Client: How does a nanobody hold a surface that mixes oily side chains with exposed backbone and a few charges? The target is protein-ribulosamine 3-kinase from Pentapetalae.

Target: MSKDPVREWILSEGKASKITKISPVGGGCINFANRYDTDAGSFFVKTNRSIGPSMFEAEALGLGAMYETETIRVPKPYKVGPLPTGGSFIIMEFIEFGGSRGDQF

Starting nanobody: QVQLQESGGGSVQPGGSLTLSCAASGYTFSILAVGWFRQAPGKENEGVAAIVISDGRTTYADSVKGRFTISRDNAKDTVYLRMNSLKPEDTAIYYCASLAYDDSIRHPSLYWGQGTQVTVSS

The predicted pose of the binder on its target:
């Protein structure tokens, strides 16, 4: 199992050559969420140290189903997997609401 | 932090009807969309219906079109799935899921209910 499967996925299937910045997102109960900025765009990554991948697999299926409806701007899910230290991760499209008129709800 | 509670499941004969409810509570995050999903024994989770909260647009899986209706009470944080002409193949655990914007992480996330069983058998 890779020591950093998120980085490996981003630099391979994510089509990035370089991760330029990793930033924690927010300041509350979201210590397990990070924004990865790359030369191929930004990714939103959630991790949880206690829960195996089934919770994020369900999230990915739900996001994917809603994405396919084309009814609202939904972050596209890219990858779910286990962490080597225990727990799991989900990688998805980074979407920022409230900063521009790019997306409406 | 969004809390979702499904209700309305149960057993019914083929051709019968049930209405499921999904009540949201717990805090003031903006709910963007609500969907109903189901998982039958031995099958993958599948989308059933969804409603966009801001304008009421809906979508349905082909297998339920014309039989199921998703709706929202505009004055309440409750979404309904009215299921008519139920068939044995509709037997599943039904889950509601909410796409909600959490301002503290500045990113939408999906939140799931606990599920309610629907059984259609003769």
């Amino acid at each position: 199992m890779s020591k950093d499967p998120v980085r490996e996925w981003i630099l391979s299937e994510g089509k990035a050559s370089k991760i330029t910045k990793i930033s924690p997102v927010g300041g509350g109960c979201i210590n397990f969420a990070n924004r990865y900025d790359t030369d191929a765009g930004s990714f939103f990554v959630k991790t949880n140290r206690s829960i195996g991948p089934s919770m994020f697999e369900a999230e990915a299926l739900g996001l994917g189903a809603m994405y396919e409806t084309e009814t609202i701007r939904v972050p596209k899910p890219y990858k779910v997997g286990p962490l080597p230290t225990g727990g799991s991760f989900i990688i998805m499209e980074f979407i920022e609401f409230g900063g521009s008129r790019g997306d409406q709800f | 932090q969004v809390q979702l509670q499904e209700s309305g499941g149960g057993s019914v004969q083929p051709g019968g009807s049930l209405t499921l409810s999904c009540a949201a509570s717990g805090y003031t995050f903006s709910i963007l969309a609500v969907g109903w999903f189901r998982q039958a024994p031995g099958k993958e989770n599948e989308g059933v219906a969804a409603i966009v909260i801001s304008d009421g647009r809906t979508t349905y899986a082909d297998s339920v079109k014309g039989r199921f209706t998703i709706s929202r009470d505009n004055a309440k944080d409750t979404v309904y799935l009215r299921m008519n002409s139920l068939k044995p193949e509709d037997t599943a655990i039904y889950y509601c899921a909410s796409l909600a914007y959490d301002d503290s992480i500045r990113h939408p996330s999906l939140y799931w209910g606990q599920g309610t069983q629907v059984t259609v058998s003769s």

Consultant: It has to cover the nonpolar patches while giving any buried polar group a partner. All structures and binding outcomes here are computational estimates, and none has been measured. Numbering runs sequentially along each chain, with no antibody scheme. Substitutions are always in the binder, and each mutant is built on the running best.

Client: Is P108→N, in CDR3, predicted to bind more strongly or more weakly than the starting design?

Consultant: More weakly. The proline rests against target P75, and the mutant has no reliable pose. Asparagine probably gives up both a nonpolar contact and the ring's restraint on the loop.

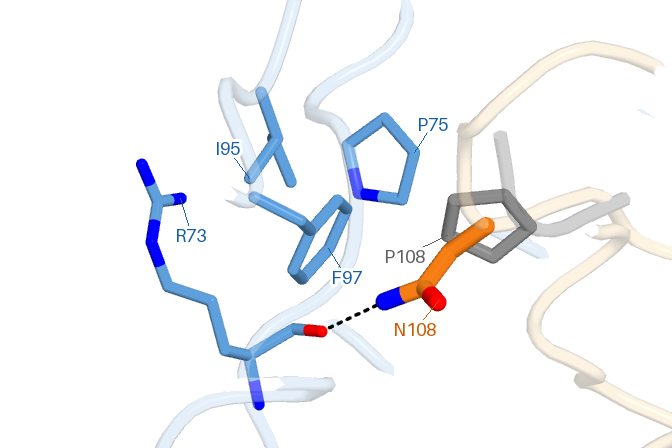
P108→N near target R73, P75, I95 and F97, with the old side chain gray, the new one orange and target residues blue. Here and below, any dashes link polar atoms that lie close in one sampled model; some don't hold up in repeat predictions, and the text doesn't count them.

Client: Does L110→R, also in CDR3, bind more tightly?

Consultant: No, the prediction is less tightly. Leucine lies along a target helix at E59, G62, L63 and M66. No convincing complex forms with arginine, whose long, charged side chain may suit that largely nonpolar face poorly.

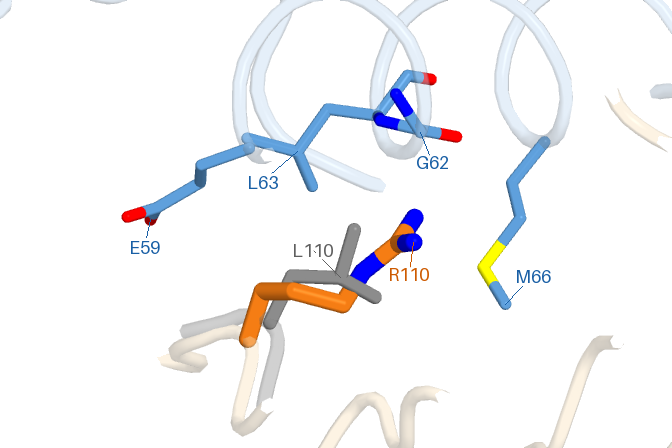
L110→R beside target E59, G62, L63 and M66.

Client: True or false: Y101→I in CDR3 would favor binding.

Consultant: True, as modelled, and it becomes the running best. Tyrosine packs against target F97 and hydrogen-bonds to its backbone. Isoleucine keeps only the packing, so that bond appears dispensable.

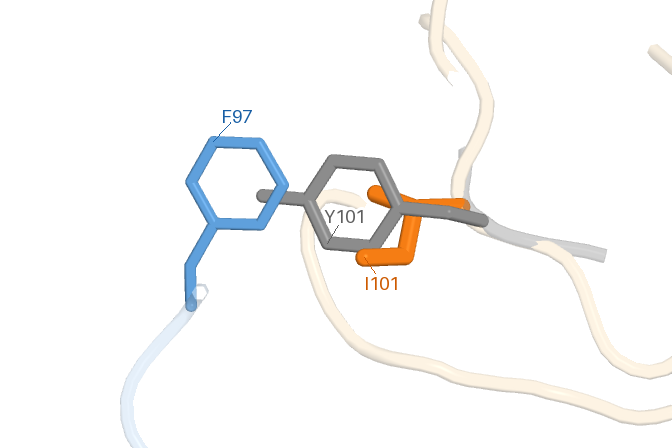
Y101→I beside target F97.

Client: Would leaving T59→D + L99→F out of the panel mean missing a better binder?

Consultant: No, predicted binding falls sharply, with no dependable pose. T59 in CDR2 touches target T69 and T71, and L99 in CDR3 touches target I72. Either the new charge or the bulkier ring could be responsible.

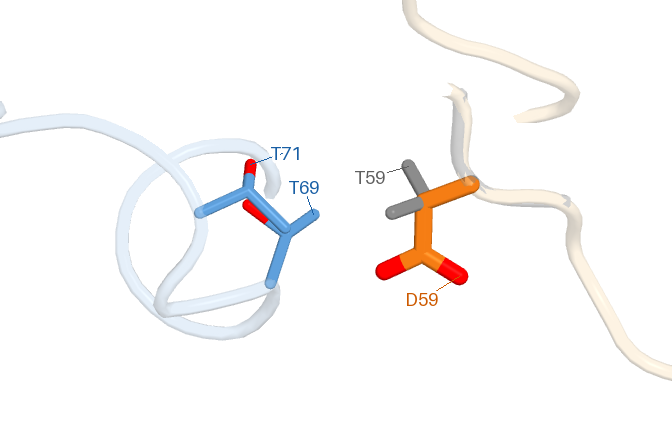
T59→D, overlaid on the earlier design's pose, near target T69 and T71.

Client: Does F29→L + S98→D reduce affinity?

Consultant: Yes, the expected drop is large, and docking becomes uncertain. F29 in CDR1 only grazes target R101 and G102, as S98 in CDR3 does target F105. Such faint contacts don't explain the loss.

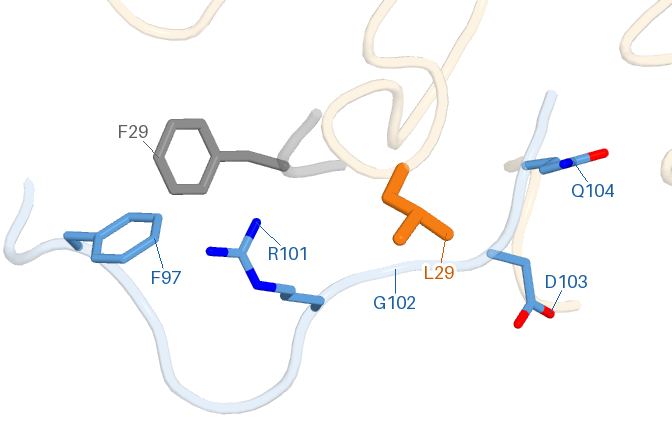
F29→L, overlaid on the earlier design's pose, near target F97, R101, G102 and Q104.

Client: Would H107→V in CDR3 strengthen the grip?

Consultant: No, the modelled grip is far weaker, with no settled pose. Histidine nestles among target F44, P75, M92, F94 and I95 and hydrogen-bonds to the backbone of E93 and I95. Valine is shorter and its side chain cannot hydrogen-bond, so it probably fills neither role.

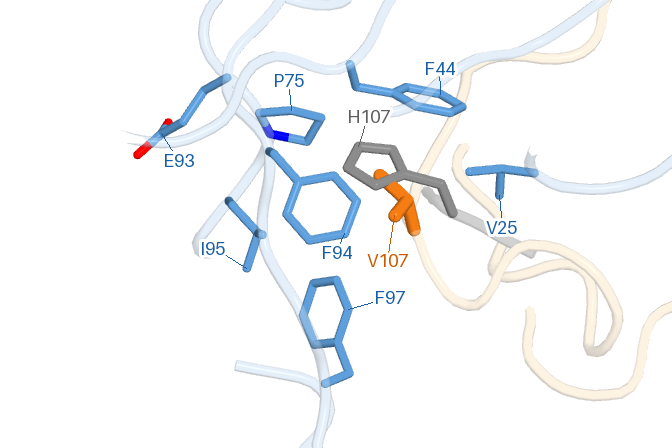
H107→V among target F44, P75, E93, F94 and I95.

Client: Which describes A33→W + S109→I, a stronger binder or a weaker one?

Consultant: A much weaker one by prediction, and its placement is unreliable. A33 in CDR1 brushes target M66 and I72, where tryptophan may not fit. Isoleucine also removes the hydroxyl with which S109 in CDR3 bonds to target K46. Either could matter.

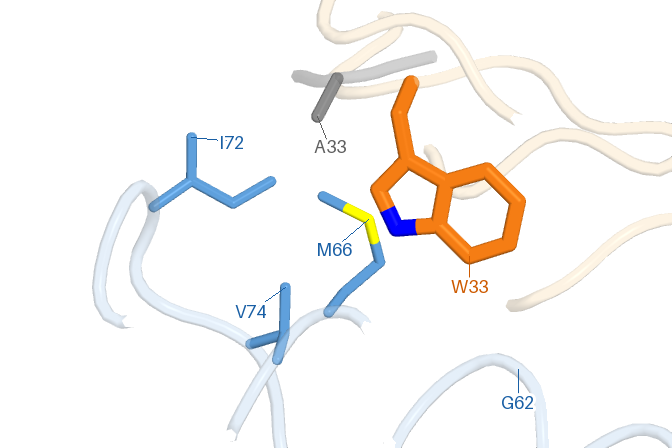
A33→W near target G62, M66, I72 and V74.

Client: Does S104→N + L110→R bind more tightly than the running best?

Consultant: No, far less tightly in the model, which finds no credible pose. S104 in CDR3 pairs backbone to backbone with target G27, while L110 lies on the helix and bonds to target E59 through its backbone. Arginine already fares poorly alone, but asparagine's share is unclear.

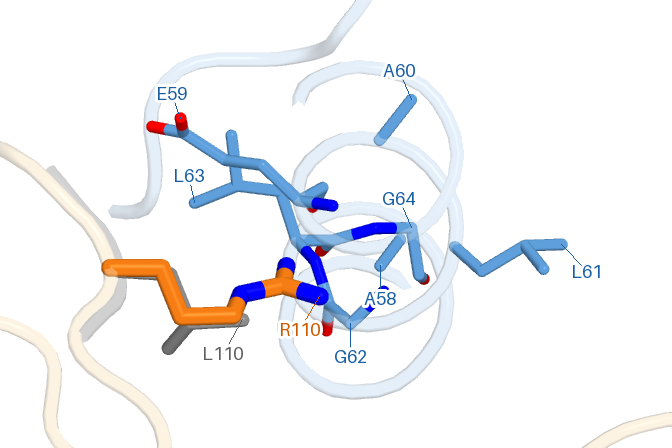
L110→R, overlaid on the earlier design's pose, along target E59, G62 and L63.

Client: True or false: A50→P + T59→R, both in CDR2, would favor binding.

Consultant: True, by prediction, and both carry forward. Alanine has no lasting contact, whereas proline packs against target T69. Arginine keeps threonine's contact with T69 but loses T71. Elsewhere, binder A33 gains target I72 and framework W112 bonds to the backbone of target A58, while binder F37 and R57 lose some packing. The benefit may come from this overall resettling.

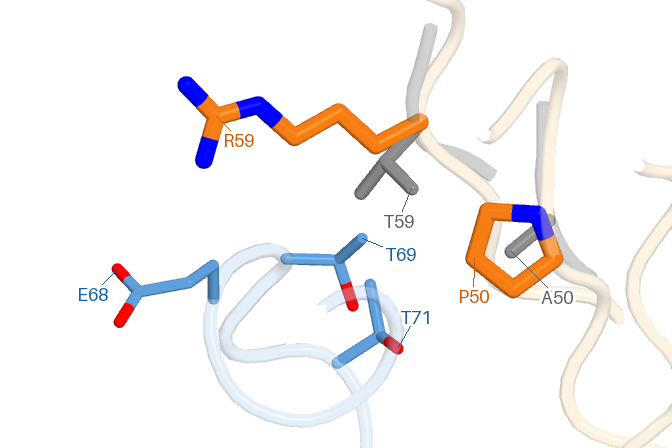
A50→P + T59→R near target E68, T69 and T71.

Client: Would skipping P50→R + H107→F mean missing a better binder?

Consultant: No, computed binding declines steeply, leaving no trustworthy pose. The mutant replaces the proline on target T69 and the histidine bonded to the backbone of target E93 and I95. Phenylalanine keeps a ring but lacks the nitrogens for those bonds, though arginine may also contribute.

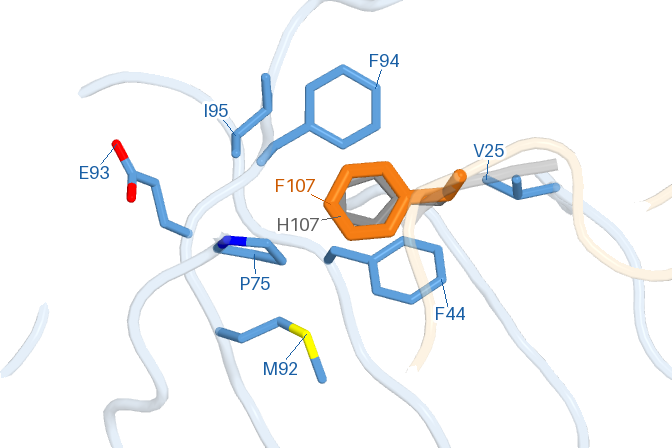
H107→F among target F44, P75, E93, F94 and I95.

Client: Does L110→G reduce affinity?

Consultant: Yes, greatly, according to the prediction, and no clear docking emerges. Glycine removes the side chain covering target E59, G62 and L63. It also adds flexibility, which this version of the binder may tolerate poorly.

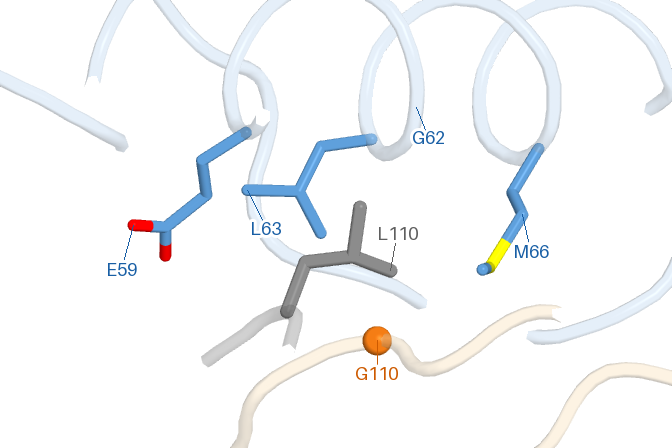
L110→G beside target E59, G62, L63 and M66.

Client: Would R59→G strengthen the grip?

Consultant: No, the predicted grip weakens a great deal. Arginine packs against target T69, and glycine makes no stable contact. Binder L110 and W112 also lose their hydrogen bonds to the helix, while binder A24, I31 and D77 pick up target F105. The arginine seems to help position the whole nanobody.

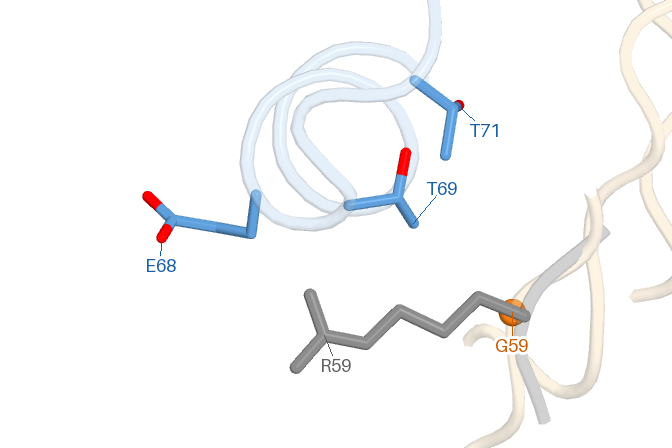
R59→G near target E68, T69 and T71.

Client: Is I105→T, in CDR3, a stronger binder or a weaker one?

Consultant: A stronger one, as computed, and it is the new running best. Isoleucine touches target F44. Threonine keeps that contact and adds target V25, while binder W112 gains target L61. A smaller, more polar branched side chain may sit more comfortably here.

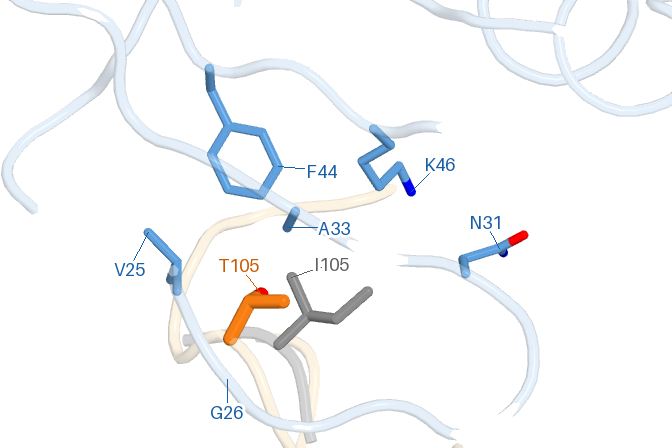
I105→T near target V25, F44 and K46.

Client: Does F29→W + R59→Q bind more tightly?

Consultant: No, it is expected to bind far less tightly. Neither ring at position 29 holds the target. Arginine now both packs against target T69 and bonds to its backbone, while glutamine hardly reaches it. The bond from binder S109 to target K46 disappears too. That points toward position 59, without clearing the tryptophan.

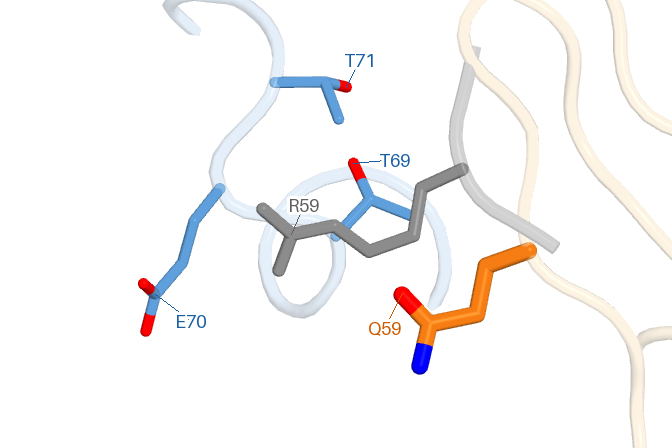
R59→Q near target T69, E70 and T71.

Client: True or false: V52→Y + L99→I would favor binding.

Consultant: False, it is predicted to disfavor binding heavily. Valine in CDR2 touches target T71 and I72, while tyrosine keeps only I72. Isoleucine retains leucine's contacts with target M66 and V74 and adds L63. Extra contact evidently guarantees nothing, and these changes hardly explain so large a loss.

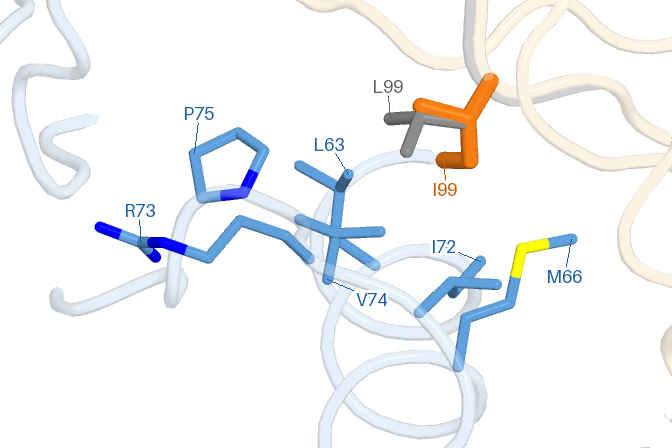
L99→I near target L63, M66, I72 and V74.

Client: Would omitting Y27→R + H107→L mean missing a better binder?

Consultant: No, modelled binding drops a long way, and the pose is unresolved. Y27 in CDR1 has no persistent target contact. Leucine could supply nonpolar bulk, but not histidine's bond to the backbone of target I95. That fits the other replacements at 107, although this mutant doesn't isolate it.

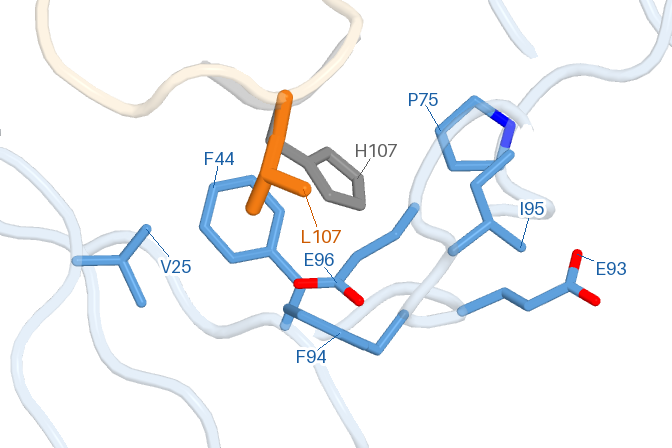
H107→L among target F44, P75, F94 and I95.

Client: Does I53→P + I101→V reduce affinity?

Consultant: Yes, predicted affinity is much lower. Position 53 in CDR2 trades target Q104 for I72, and valine still touches target F97. Binder A33 and V52 both lose target I72, so proline may reshape CDR2, but the shorter valine could also matter.

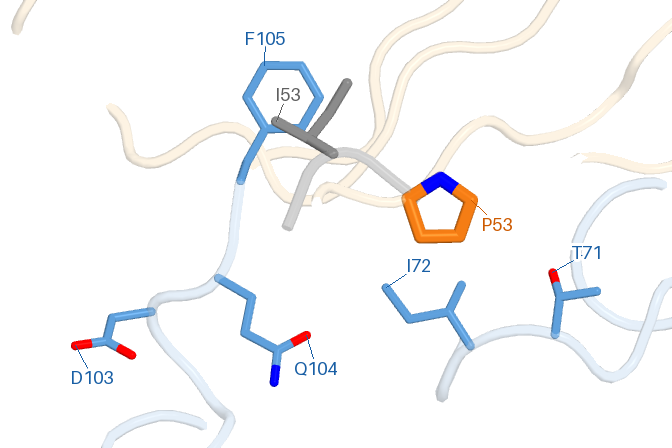
I53→P near target T71, I72 and Q104.

Client: Would F29→G + L110→G strengthen the grip?

Consultant: Yes, the prediction is a stronger grip, and both carry forward. Position 29 stays clear of the target. Glycine at 110 gives up the backbone bond to target E59 and only skims G62 and L63. Meanwhile, framework F37 gains target M66 and T69, and binder R59 shifts its packing from target T69 to T71. The nanobody may be settling differently against the helix. Since L110→G alone does badly in an earlier background, its effect seems to depend on F29→G, I105→T or both.

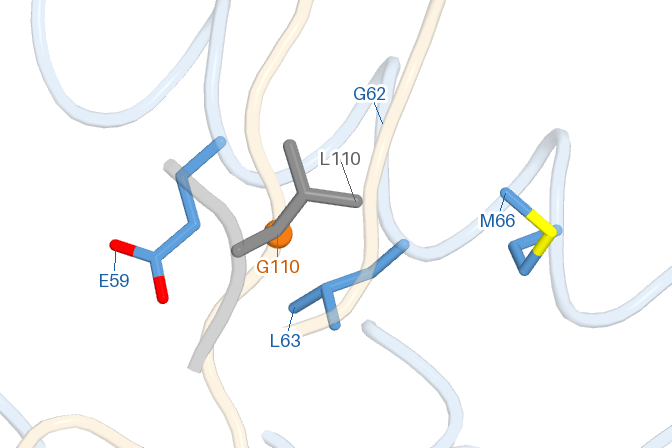
L110→G along target E59, G62, L63 and M66.

Client: Is L32→Y + R57→K a stronger binder or a weaker one?

Consultant: A far weaker one, by prediction. Tyrosine in CDR1 keeps leucine's contact with target F105 and adds I72. Lysine in CDR2 loses arginine's bond to the backbone of target T71, despite sharing its charge. Arginine's reach and shape may be what counts, though tyrosine could share the blame.

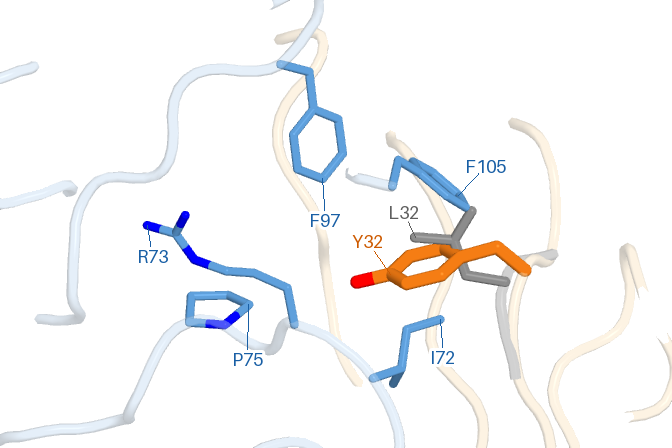
L32→Y near target I72, R73, F97 and F105.

Client: Which design comes out best overall?

Consultant: The one carrying F29→G + A50→P + T59→R + Y101→I + I105→T + L110→G. It is predicted to bind far better than the starting design, with a confidently modelled interface.

Final nanobody: QVQLQESGGGSVQPGGSLTLSCAASGYTGSILAVGWFRQAPGKENEGVAPIVISDGRTRYADSVKGRFTISRDNAKDTVYLRMNSLKPEDTAIYYCASLAIDDSTRHPSGYWGQGTQVTVSS

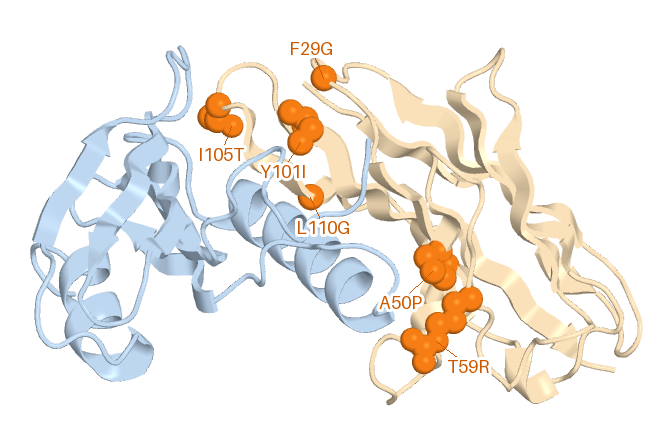
The final complex, with the target pale blue, the binder pale orange and side chains that differ from the start as orange spheres.

Client: So what does this target want from a binder?

Consultant: The predictions favor histidine at binder position 107, whose ring sits among target F44, P75, M92, F94 and I95 while bonding to backbone. Around it they favor P108 on target P75, a compact threonine at 105 on target F44, and isoleucine at 101 on target F97. The best design also keeps the S109 hydroxyl for target K46.

In CDR2 they favor arginines at 57 and 59, bonding to the backbone of target T71 and T69, with P50 packed alongside. Modest nonpolar residues at binder positions 32, 33, 52 and 99 cover target F105, I72 and V74, and the framework aromatics F37 and W112 cover the helix.

They argue against purely nonpolar replacements for H107, asparagine at 108, glycine at 59 and arginine at 110. Larger aromatics at 32, 33, 52 and 99 are also suspect, though each appears only in a double mutant. Glycine at 110 is favored only alongside G29 and T105, so it should not be transferred on its own.